The target was a bacterial putative protease, possibly a single domain of it: MDKQTEGTVVSVKKQWWLKVNTKMLRMGPLDGTTFPHIAKVKYSVDGTEYSKLVWINAGHPVPKVGDTVHVRYRSDKPKKAKVL

The starting antibody Fv, with each chain numbered sequentially: VH: QVQLVQSGAEVKKPGASVKVSCKAFGYTDSIYAIHWVRQAPGQGLEWVGWIFMQVPMIRYAQKFQGRVTMTRDTSISTAYMELSRLRSDDTAVYYCARQDLEEGDVIDSWGQGTMVTVSS VL: DIQMTQSPSSVSASVGDRVTIACQASQYIDDYVNWYQQRPGKAPQLLIYKASTLYSGVPSRFSGSGSGTDFTLTINSLQPEDFATYYCQQDYSASVTFGGGTKLEIK

Predicted complex (target, then binder):
Amino acid sequence: MDKQTEGTVVSVKKQWWLKVNTKMLRMGPLDGTTFPHIAKVKYSVDGTEYSKLVWINAGHPVPKVGDTVHVRYRSDKPKKAKVL
Amino acid sequence: QVQLVQSGAEVKKPGASVKVSCKAFGYTDSIYAIHWVRQAPGQGLEWVGWIFMQVPMIRYAQKFQGRVTMTRDTSISTAYMELSRLRSDDTAVYYCARQDLEEGDVIDSWGQGTMVTVSS
Amino acid sequence: DIQMTQSPSSVSASVGDRVTIACQASQYIDDYVNWYQQRPGKAPQLLIYKASTLYSGVPSRFSGSGSGTDFTLTINSLQPEDFATYYCQQDYSASVTFGGGTKLEIK
Repeated sequence: MDKQTEGTVVSVKKQWWLKVNTKMLRMGPLDGTTFPHIAKVKYSVDGTEYSKLVWINAGHPVPKVGDTVHVRYRSDKPKKAKVL
Repeated sequence: QVQLVQSGAEVKKPGASVKVSCKAFGYTDSIYAIHWVRQAPGQGLEWVGWIFMQVPMIRYAQKFQGRVTMTRDTSISTAYMELSRLRSDDTAVYYCARQDLEEGDVIDSWGQGTMVTVSS
Repeated sequence: DIQMTQSPSSVSASVGDRVTIACQASQYIDDYVNWYQQRPGKAPQLLIYKASTLYSGVPSRFSGSGSGTDFTLTINSLQPEDFATYYCQQDYSASVTFGGGTKLEIK
């Protein structure tokens, strides 16, 4: 059974060495258009803190440290989670 | 702590293929890459390539492009490297090594090595 | 590919000596250099990453420096266990390369 909670982005790390040339060349602040990122999200379930690494494909919105995100997890295995 | 355990030594003839396995124990639900690095007897380290376990990304060293194939089976936390059209100068110890992208982005865990001998 | 050139290829030294090993990249790589120690018959072990950051558990007699194209590994006051082969490695590019190695031998 899936449940949801709020998680907090605690780090975001650009994978600059893995440039992906998969999109039209956009200029400006859209770094997510050419590089993947790894975000770390912390969330709590029943007083226990969990964390999850999230791969963010090039071209997808990149969260900021401190952002609140939604986490869907299995009630029987809270470590099994997906950041929405 | 992560341990990497590799398959056993192989003896092959020129023209054959070899497939080496590398099973990870420990943190298997992280985002990490498995690097393959070889070392011919008395020689230095030579990078062969890397494969990510959790996402579909691979890179091969240019020297091995067309002869190497790296695959993985995430259900058993195992990476594979297959090298085809073997020749005597492919004789080497083949290491796998883990780069964990959660902390530090460094290669800090190595398998024990797999000796591959290519001889007539 | 980025070529990493190590020098010297070998060095003889005594316990207590200071040894410096050089590594030069064929292009700018910022500080994306790692250093490894390999004892005979063993897998390499990480010593230093990001040019100058000491890996956990590595003795403070090891230090690294450099940025751009020129990098050094320094071992102050050599100990018997330091006689091994040392490799630099760049991870500036997704196509990783190692230096040729420096064998440190007891004099």

All the structures and outcomes here were predicted by computer, and none was checked at the bench.

The first mutant combined heavy V55Q in CDR-H2 with light Y32F in CDR-L1, and after these replacements the predicted affinity was lower. Heavy Val55 had rested against target Trp55, while light Tyr32 had both touched and hydrogen-bonded to target Trp16. The mutant could not be placed reliably on the target, so its contacts were unknown. Putting a polar amide against a tryptophan or removing the tyrosine hydroxyl could each have been responsible. The starting sequence remained the working design.

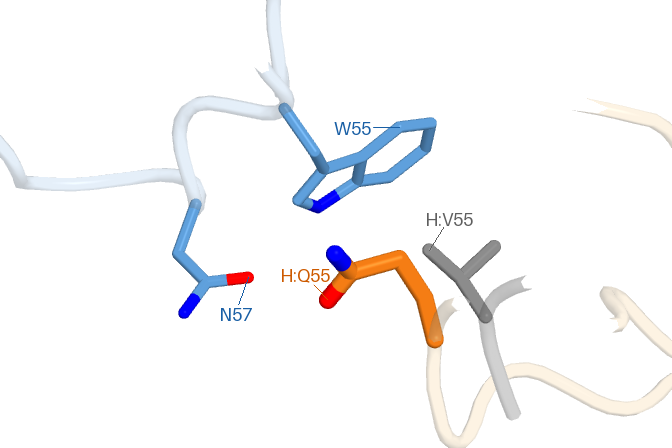
Heavy V55Q beside target Trp55 and Asn57, with the old side chain in gray, the new one in orange and target residues in blue. Here and below, any dashes link polar atoms that lie close in one sampled model; the discussion ignores those that don't recur across predictions.

Next came heavy E103D in CDR-H3, and here the replacement kept modelled binding steady. Neither glutamate nor the shorter aspartate made a lasting contact with the target, so trimming the side chain while keeping its charge probably disturbed little. Heavy Glu103 stayed.

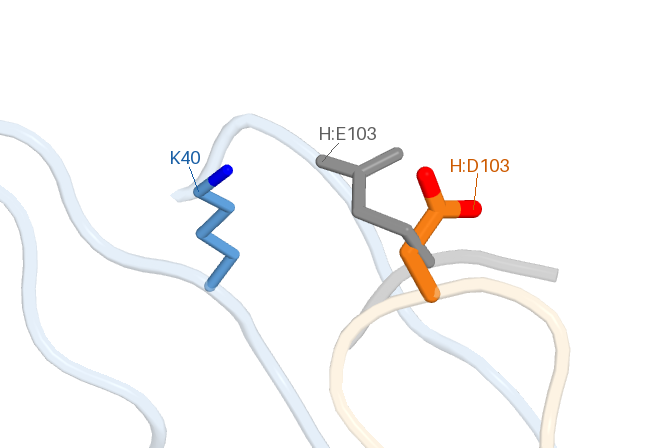
Heavy E103D, shown with target Lys40.

On a quick pass, heavy F52Y in CDR-H2 plus heavy Q99L in CDR-H3 seemed neutral for predicted binding. Heavy Phe52 had reached target Trp17, Leu18 and Trp55, whereas tyrosine met only Trp55. Heavy Gln99 had grazed target Trp17, and leucine found no regular partner. Heavy Ile31 also lost target Ile38, and heavy Trp50 lost target Trp17. The contacts did not explain why these losses cost so little. Neither replacement was kept.

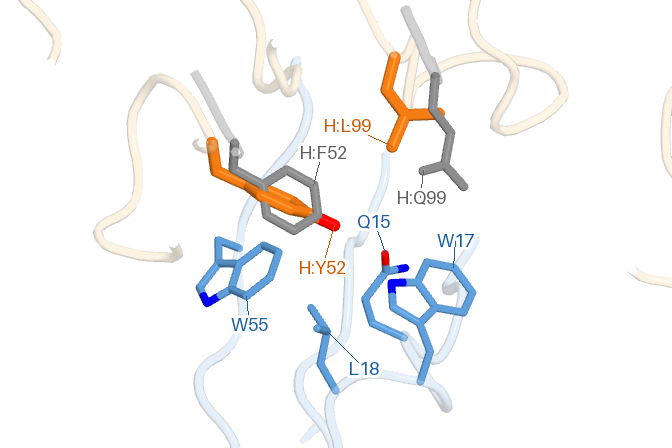
Heavy F52Y and Q99L with target Gln15, Trp17, Leu18 and Trp55.

Predicted affinity after heavy S30V in CDR-H1 and heavy L101Y in CDR-H3 was sharply reduced. Heavy Ser30 had only brushed target Leu53, while heavy Leu101 had made a hydrophobic contact with target Ile38. No trustworthy bound arrangement emerged for the mutant. Tyrosine may have been too bulky for the leucine's place, but the valine could also have contributed, and both were dropped.

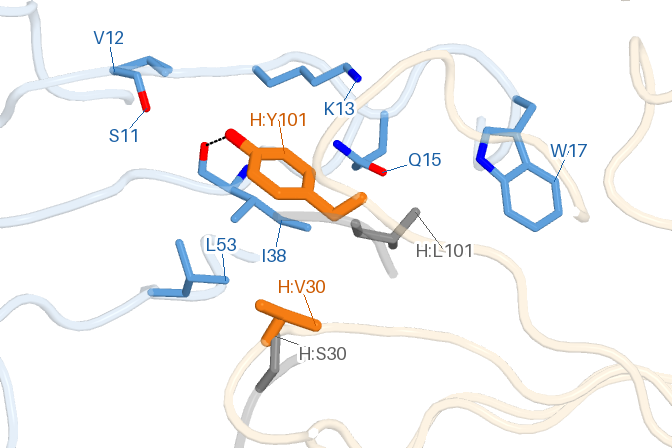
Heavy L101Y and S30V with target residues including Lys13, Trp17, Ile38 and Leu53.

The sequence containing heavy Q99R and E102F, both in CDR-H3, was predicted to bind more tightly. Heavy Arg99 lay against target Trp17, which glutamine had hardly reached. Heavy Glu102 had formed a salt bridge with target Lys40 and touched Leu53. Phenylalanine gave up that charge pair but spread across target Lys13, Ile38, Lys40 and Leu53, with its backbone hydrogen-bonding to Lys13. Lysines have long hydrocarbon stems, which may be why a ring suited this seemingly charged patch.

Nearby, heavy Leu101 left target Ile38 and gained a backbone hydrogen bond to target Gln15. Target Trp16 lost its hydrogen bond with light Tyr32 and its contact with light Tyr92. The gain belonged to the two replacements jointly, and both entered the working design.

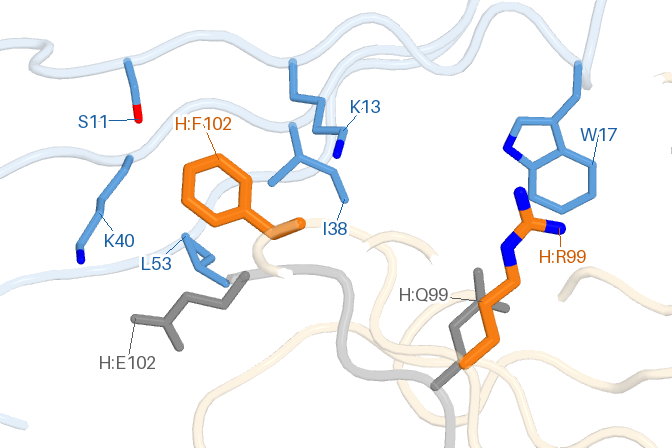
Heavy E102F and Q99R with target Ser11, Lys13, Trp17, Ile38, Lys40 and Leu53.

Following heavy L101I, the binder was expected to hold the target less tightly. Leucine had touched target Trp17 and bonded to Gln15 through its backbone. Isoleucine sat against target Ile38 and Trp55 instead, and heavy Asp105 lost contact with target Lys13. Since the two side chains are the same size, branching closer to the backbone probably shifted the loop. Heavy Leu101 was retained.

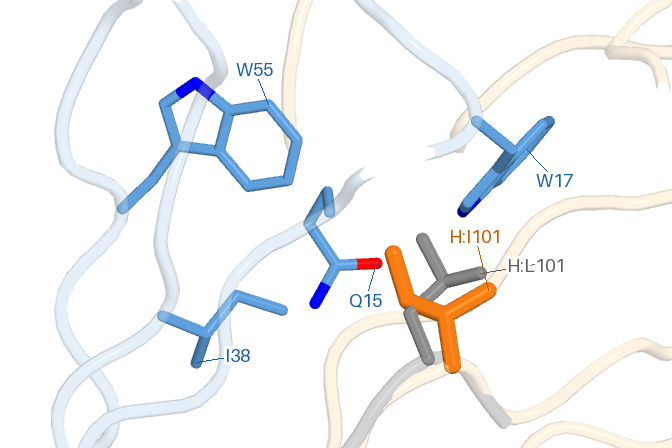
Heavy L101I among target Gln15, Trp17, Ile38 and Trp55.

After heavy D105N in CDR-H3, the computed affinity was higher. The aspartate had formed a salt bridge with target Lys13 in the starting design, but by now it merely touched that residue. Asparagine hydrogen-bonded to target Gln15, and heavy Phe102 extended its reach to target Ser11. With the charge pair already gone, a neutral amide able to both donate and accept hydrogen bonds apparently fitted better. This mutant became the working design.

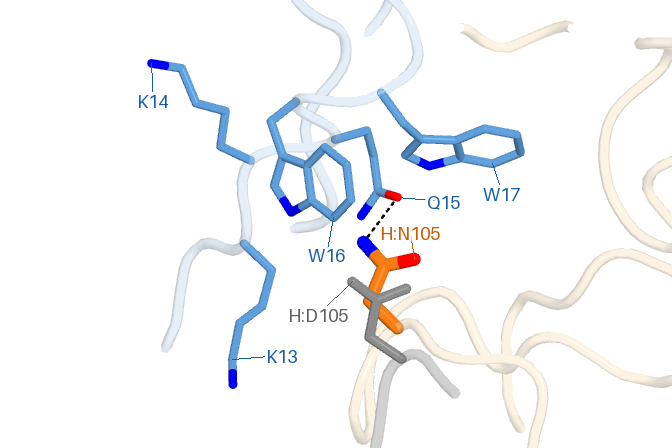
Heavy D105N alongside the target stretch from Lys13 to Trp17.

Heavy R99V was tried next, and it lowered predicted binding. Arginine had lain against target Trp17, whereas the short valine made no persistent contact. Heavy Asn105 traded its hydrogen bond to target Gln15 for contact with Trp17, and heavy Met57 picked up target Leu18. This suggested that the long arginine both covered the tryptophan and helped position the rest of CDR-H3, and it stayed in place.

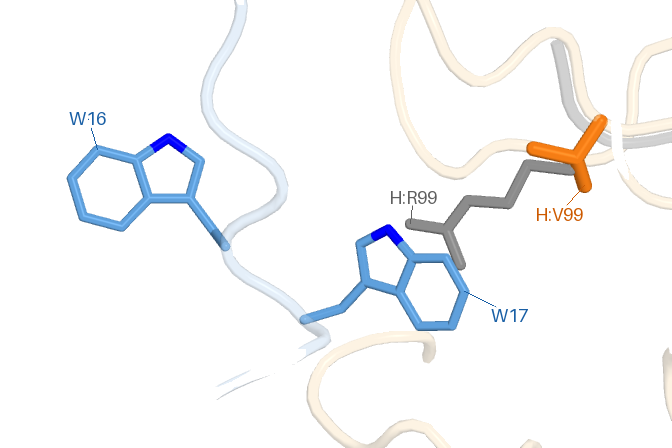
Heavy R99V near target Trp16 and Trp17.

Heavy D29L in CDR-H1 together with heavy F52E seemed to hurt modelled binding badly. Heavy Asp29 had formed a salt bridge with target Lys79, while leucine settled against target Ser51, Lys52 and Leu53. Glutamate at heavy position 52 held none of the phenylalanine's contacts with target Trp17, Leu18 and Trp55. Losing a charge pair and bringing a charge to a hydrophobic patch were both plausible costs, and the pair was discarded.

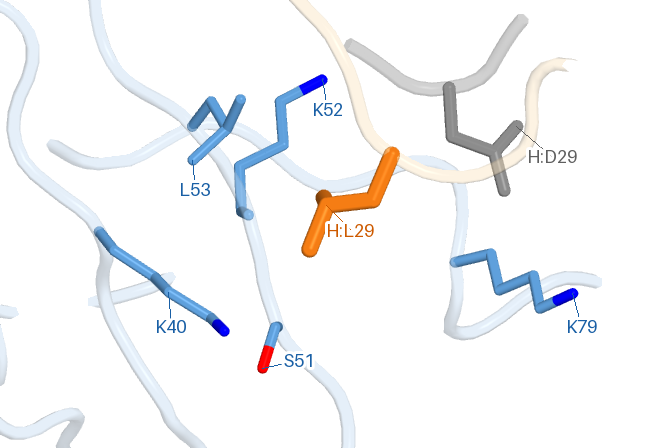
Heavy D29L with target Lys40, Ser51, Lys52, Leu53 and Lys79.

Computed affinity after light Y92W in CDR-L3 was essentially unchanged. Tyrosine and tryptophan both touched target Lys19 and hydrogen-bonded to it through their backbone. The larger ring appeared to add nothing useful, so the working design kept light Tyr92.

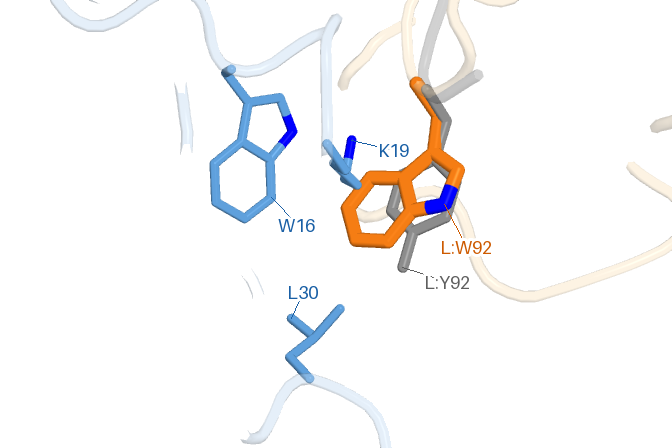
Light Y92W with target Trp16, Lys19 and Leu30.

The sequence containing light Y32F and Y92N was predicted to bind about as tightly as the working design. Light Phe32 leaned on target Trp16 as tyrosine had, and with the earlier hydrogen bond already absent, the hydroxyl looked dispensable. Light Asn92 lost the backbone bond to target Lys19 and only skimmed that residue, suggesting that this contact mattered little. Neither replacement was carried forward.

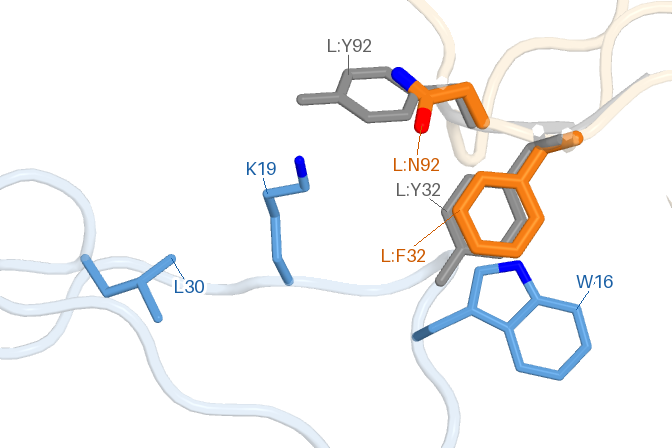
Light Y92N and Y32F with target Trp16, Lys19 and Leu30.

Following heavy S30V and N105Y, the binder was expected to bind far less tightly. Valine made fuller contact with target Leu53 than serine had. Heavy Tyr105 lay along target Lys13, Lys14 and Gln15 and hydrogen-bonded to the Lys14 backbone. However, the asparagine's bond to target Gln15 disappeared, and heavy Phe102 lost target Ser11. Those losses may have outweighed the new contacts, though they did not clearly account for so large a drop. Both replacements were rejected.

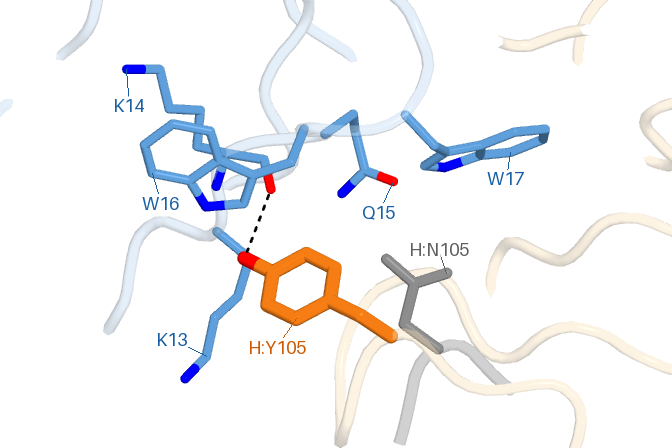
Heavy N105Y alongside target Lys13, Lys14, Gln15, Trp16 and Trp17.

After heavy F52I and light Y92F, the predicted affinity was higher. Heavy Ile52 kept target Trp55 but gave up the phenylalanine's contacts with Trp17 and Leu18. Light Phe92 let go of target Lys19, backbone bond included, and only grazed Trp17. These sparser contacts offered no explanation for the gain, and neither replacement was tested alone. Both joined the working design.

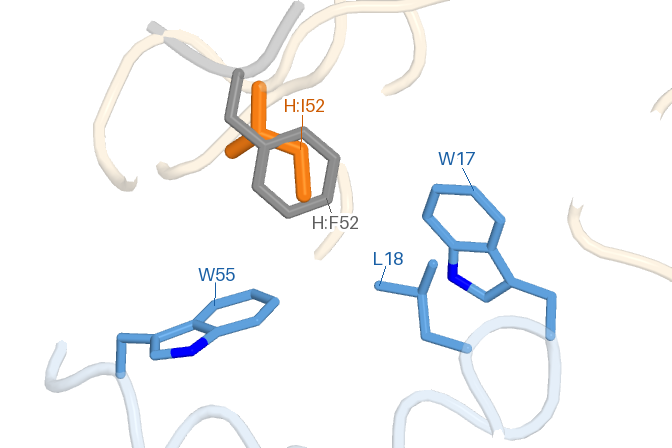
Heavy F52I beside target Trp17, Leu18 and Trp55.

Modelled affinity after heavy R99Q and F102D was greatly reduced. Back at heavy position 99, glutamine scarcely reached target Trp17. Heavy Asp102 touched target Leu53 and made a backbone hydrogen bond to Lys13, but lost the ring's packing against target Ser11, Lys13, Ile38 and Lys40. Two smaller polar residues probably left too much of this surface uncovered, and the working design stood.

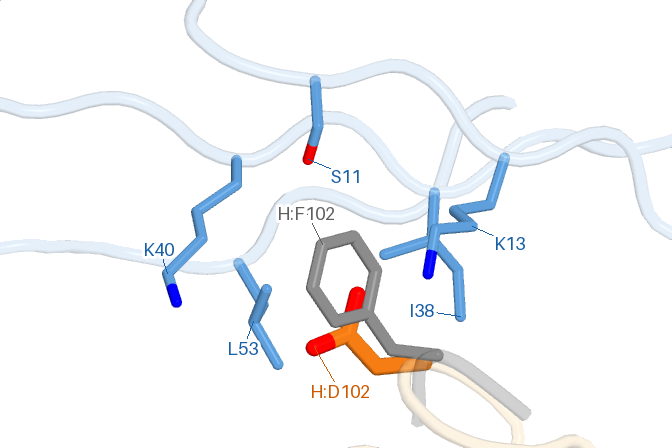
Heavy F102D with target Ser11, Lys13, Ile38, Lys40 and Leu53.

A quick look at heavy L101W with light Y32L suggested severe harm to predicted binding. Heavy Leu101 had contacted target Trp17 and Trp55 and bonded to Gln15, whereas tryptophan merely brushed Lys13. Light Leu32 lost the tyrosine's hold on target Trp16. Farther off, heavy Asp29 lost its salt bridge to target Lys79, and heavy Phe102 slipped off target Ser11 and Lys13. New contacts from heavy Asp29, Ile31 and Ala33 to target Leu53, Val54 and Trp17, respectively, hinted that the whole interface had shifted. Neither replacement was kept.

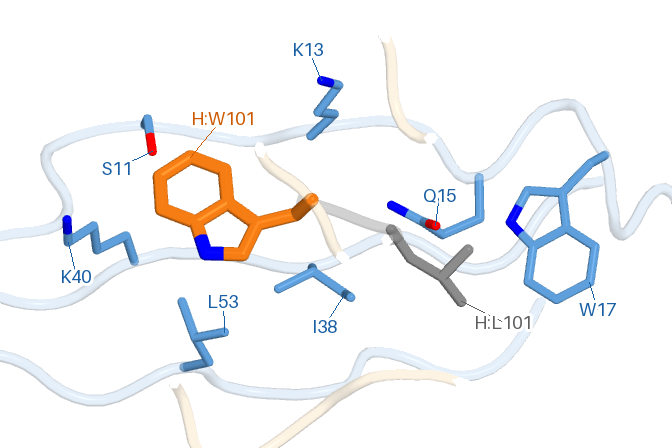
Heavy L101W with target residues including Lys13, Gln15, Trp17 and Ile38.

Heavy D29K was then paired with heavy N105F, and here computed binding fell. Lysine put a positive charge near target Lys79, where aspartate had made a salt bridge. Heavy Phe105 exchanged the hydrogen bond to target Gln15 for contact with Trp16 and Trp17. Target Trp17 gained heavy Ile52 as a neighbor but lost heavy Arg99 and its backbone-to-backbone hydrogen bond with light Ala94. Charge repulsion, crowding around the tryptophan or both could have been the cause, and the mutant was set aside.

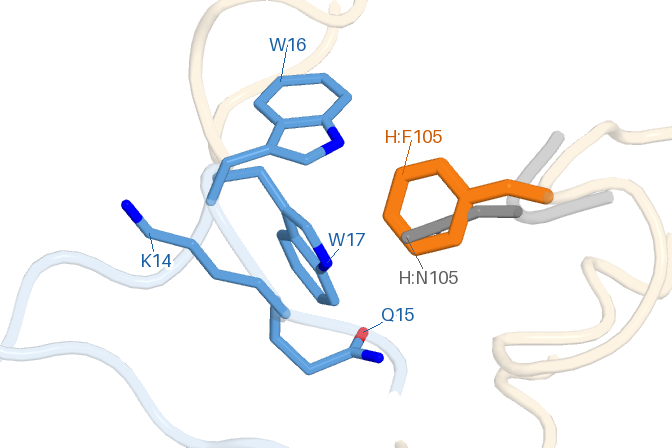
Heavy N105F near target Lys14, Gln15, Trp16 and Trp17.

The sequence containing heavy I31V in CDR-H1 and heavy F102E was predicted to bind much more loosely. Valine preserved the isoleucine's contacts with target Ile38, Leu53 and Trp55. Heavy Glu102 regained the salt bridge to target Lys40 and still touched Leu53, but left the rest of the phenylalanine's patch. That made F102E the likelier cause, although the pairing could not prove it. Both were dropped.

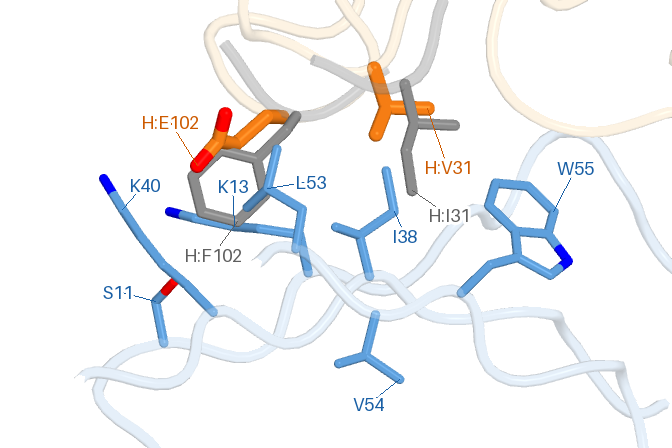
Heavy F102E and I31V with target residues including Lys13, Ile38, Lys40, Leu53 and Trp55.

The best design overall carried heavy F52I, Q99R, E102F and D105N plus light Y92F. It had a confidently modelled interface and was predicted to bind far better than the start.

Its sequence: VH: QVQLVQSGAEVKKPGASVKVSCKAFGYTDSIYAIHWVRQAPGQGLEWVGWIIMQVPMIRYAQKFQGRVTMTRDTSISTAYMELSRLRSDDTAVYYCARRDLFEGNVIDSWGQGTMVTVSS VL: DIQMTQSPSSVSASVGDRVTIACQASQYIDDYVNWYQQRPGKAPQLLIYKASTLYSGVPSRFSGSGSGTDFTLTINSLQPEDFATYYCQQDFSASVTFGGGTKLEIK

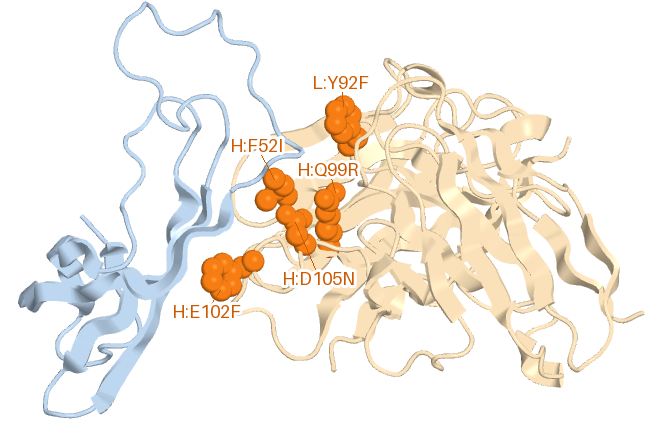
The whole final complex, with the target in pale blue, the binder in pale orange and side chains that differ from the start as orange spheres.

Taken together, the predictions favored broad hydrophobic coverage of this target with a few well-placed polar contacts, centered on heavy CDR-H3. In that loop they preferred a long arginine at 99 against target Trp17, leucine at 101 against target Trp17 and Trp55, phenylalanine at 102 across target Ile38, Leu53 and the neighboring lysines, and asparagine at 105 bonded to target Gln15.

Around it, the favored design used hydrophobic heavy Ile31, Trp50, Ile52, Val55 and Met57 to cover the target surface around Leu18 and Trp55, with acidic heavy Asp29 opposite target Lys79. The light chain supplied an aromatic ring at 32 for target Trp16 and a backbone bond from Ala94 to target Trp17. Light 92 tolerated several side chains, and heavy 103 accepted either acid.

The clearest things to avoid, each predicted to weaken binding on its own, were valine at heavy 99, isoleucine at heavy 101 and aspartate in place of asparagine at heavy 105. With less certainty, since they came in pairs, the predictions also disfavored acids at heavy 52 or 102, aromatic rings at heavy 101 or 105, valine at heavy 30, glutamine at heavy 55 and loss of the acid at heavy 29 or the ring at light 32.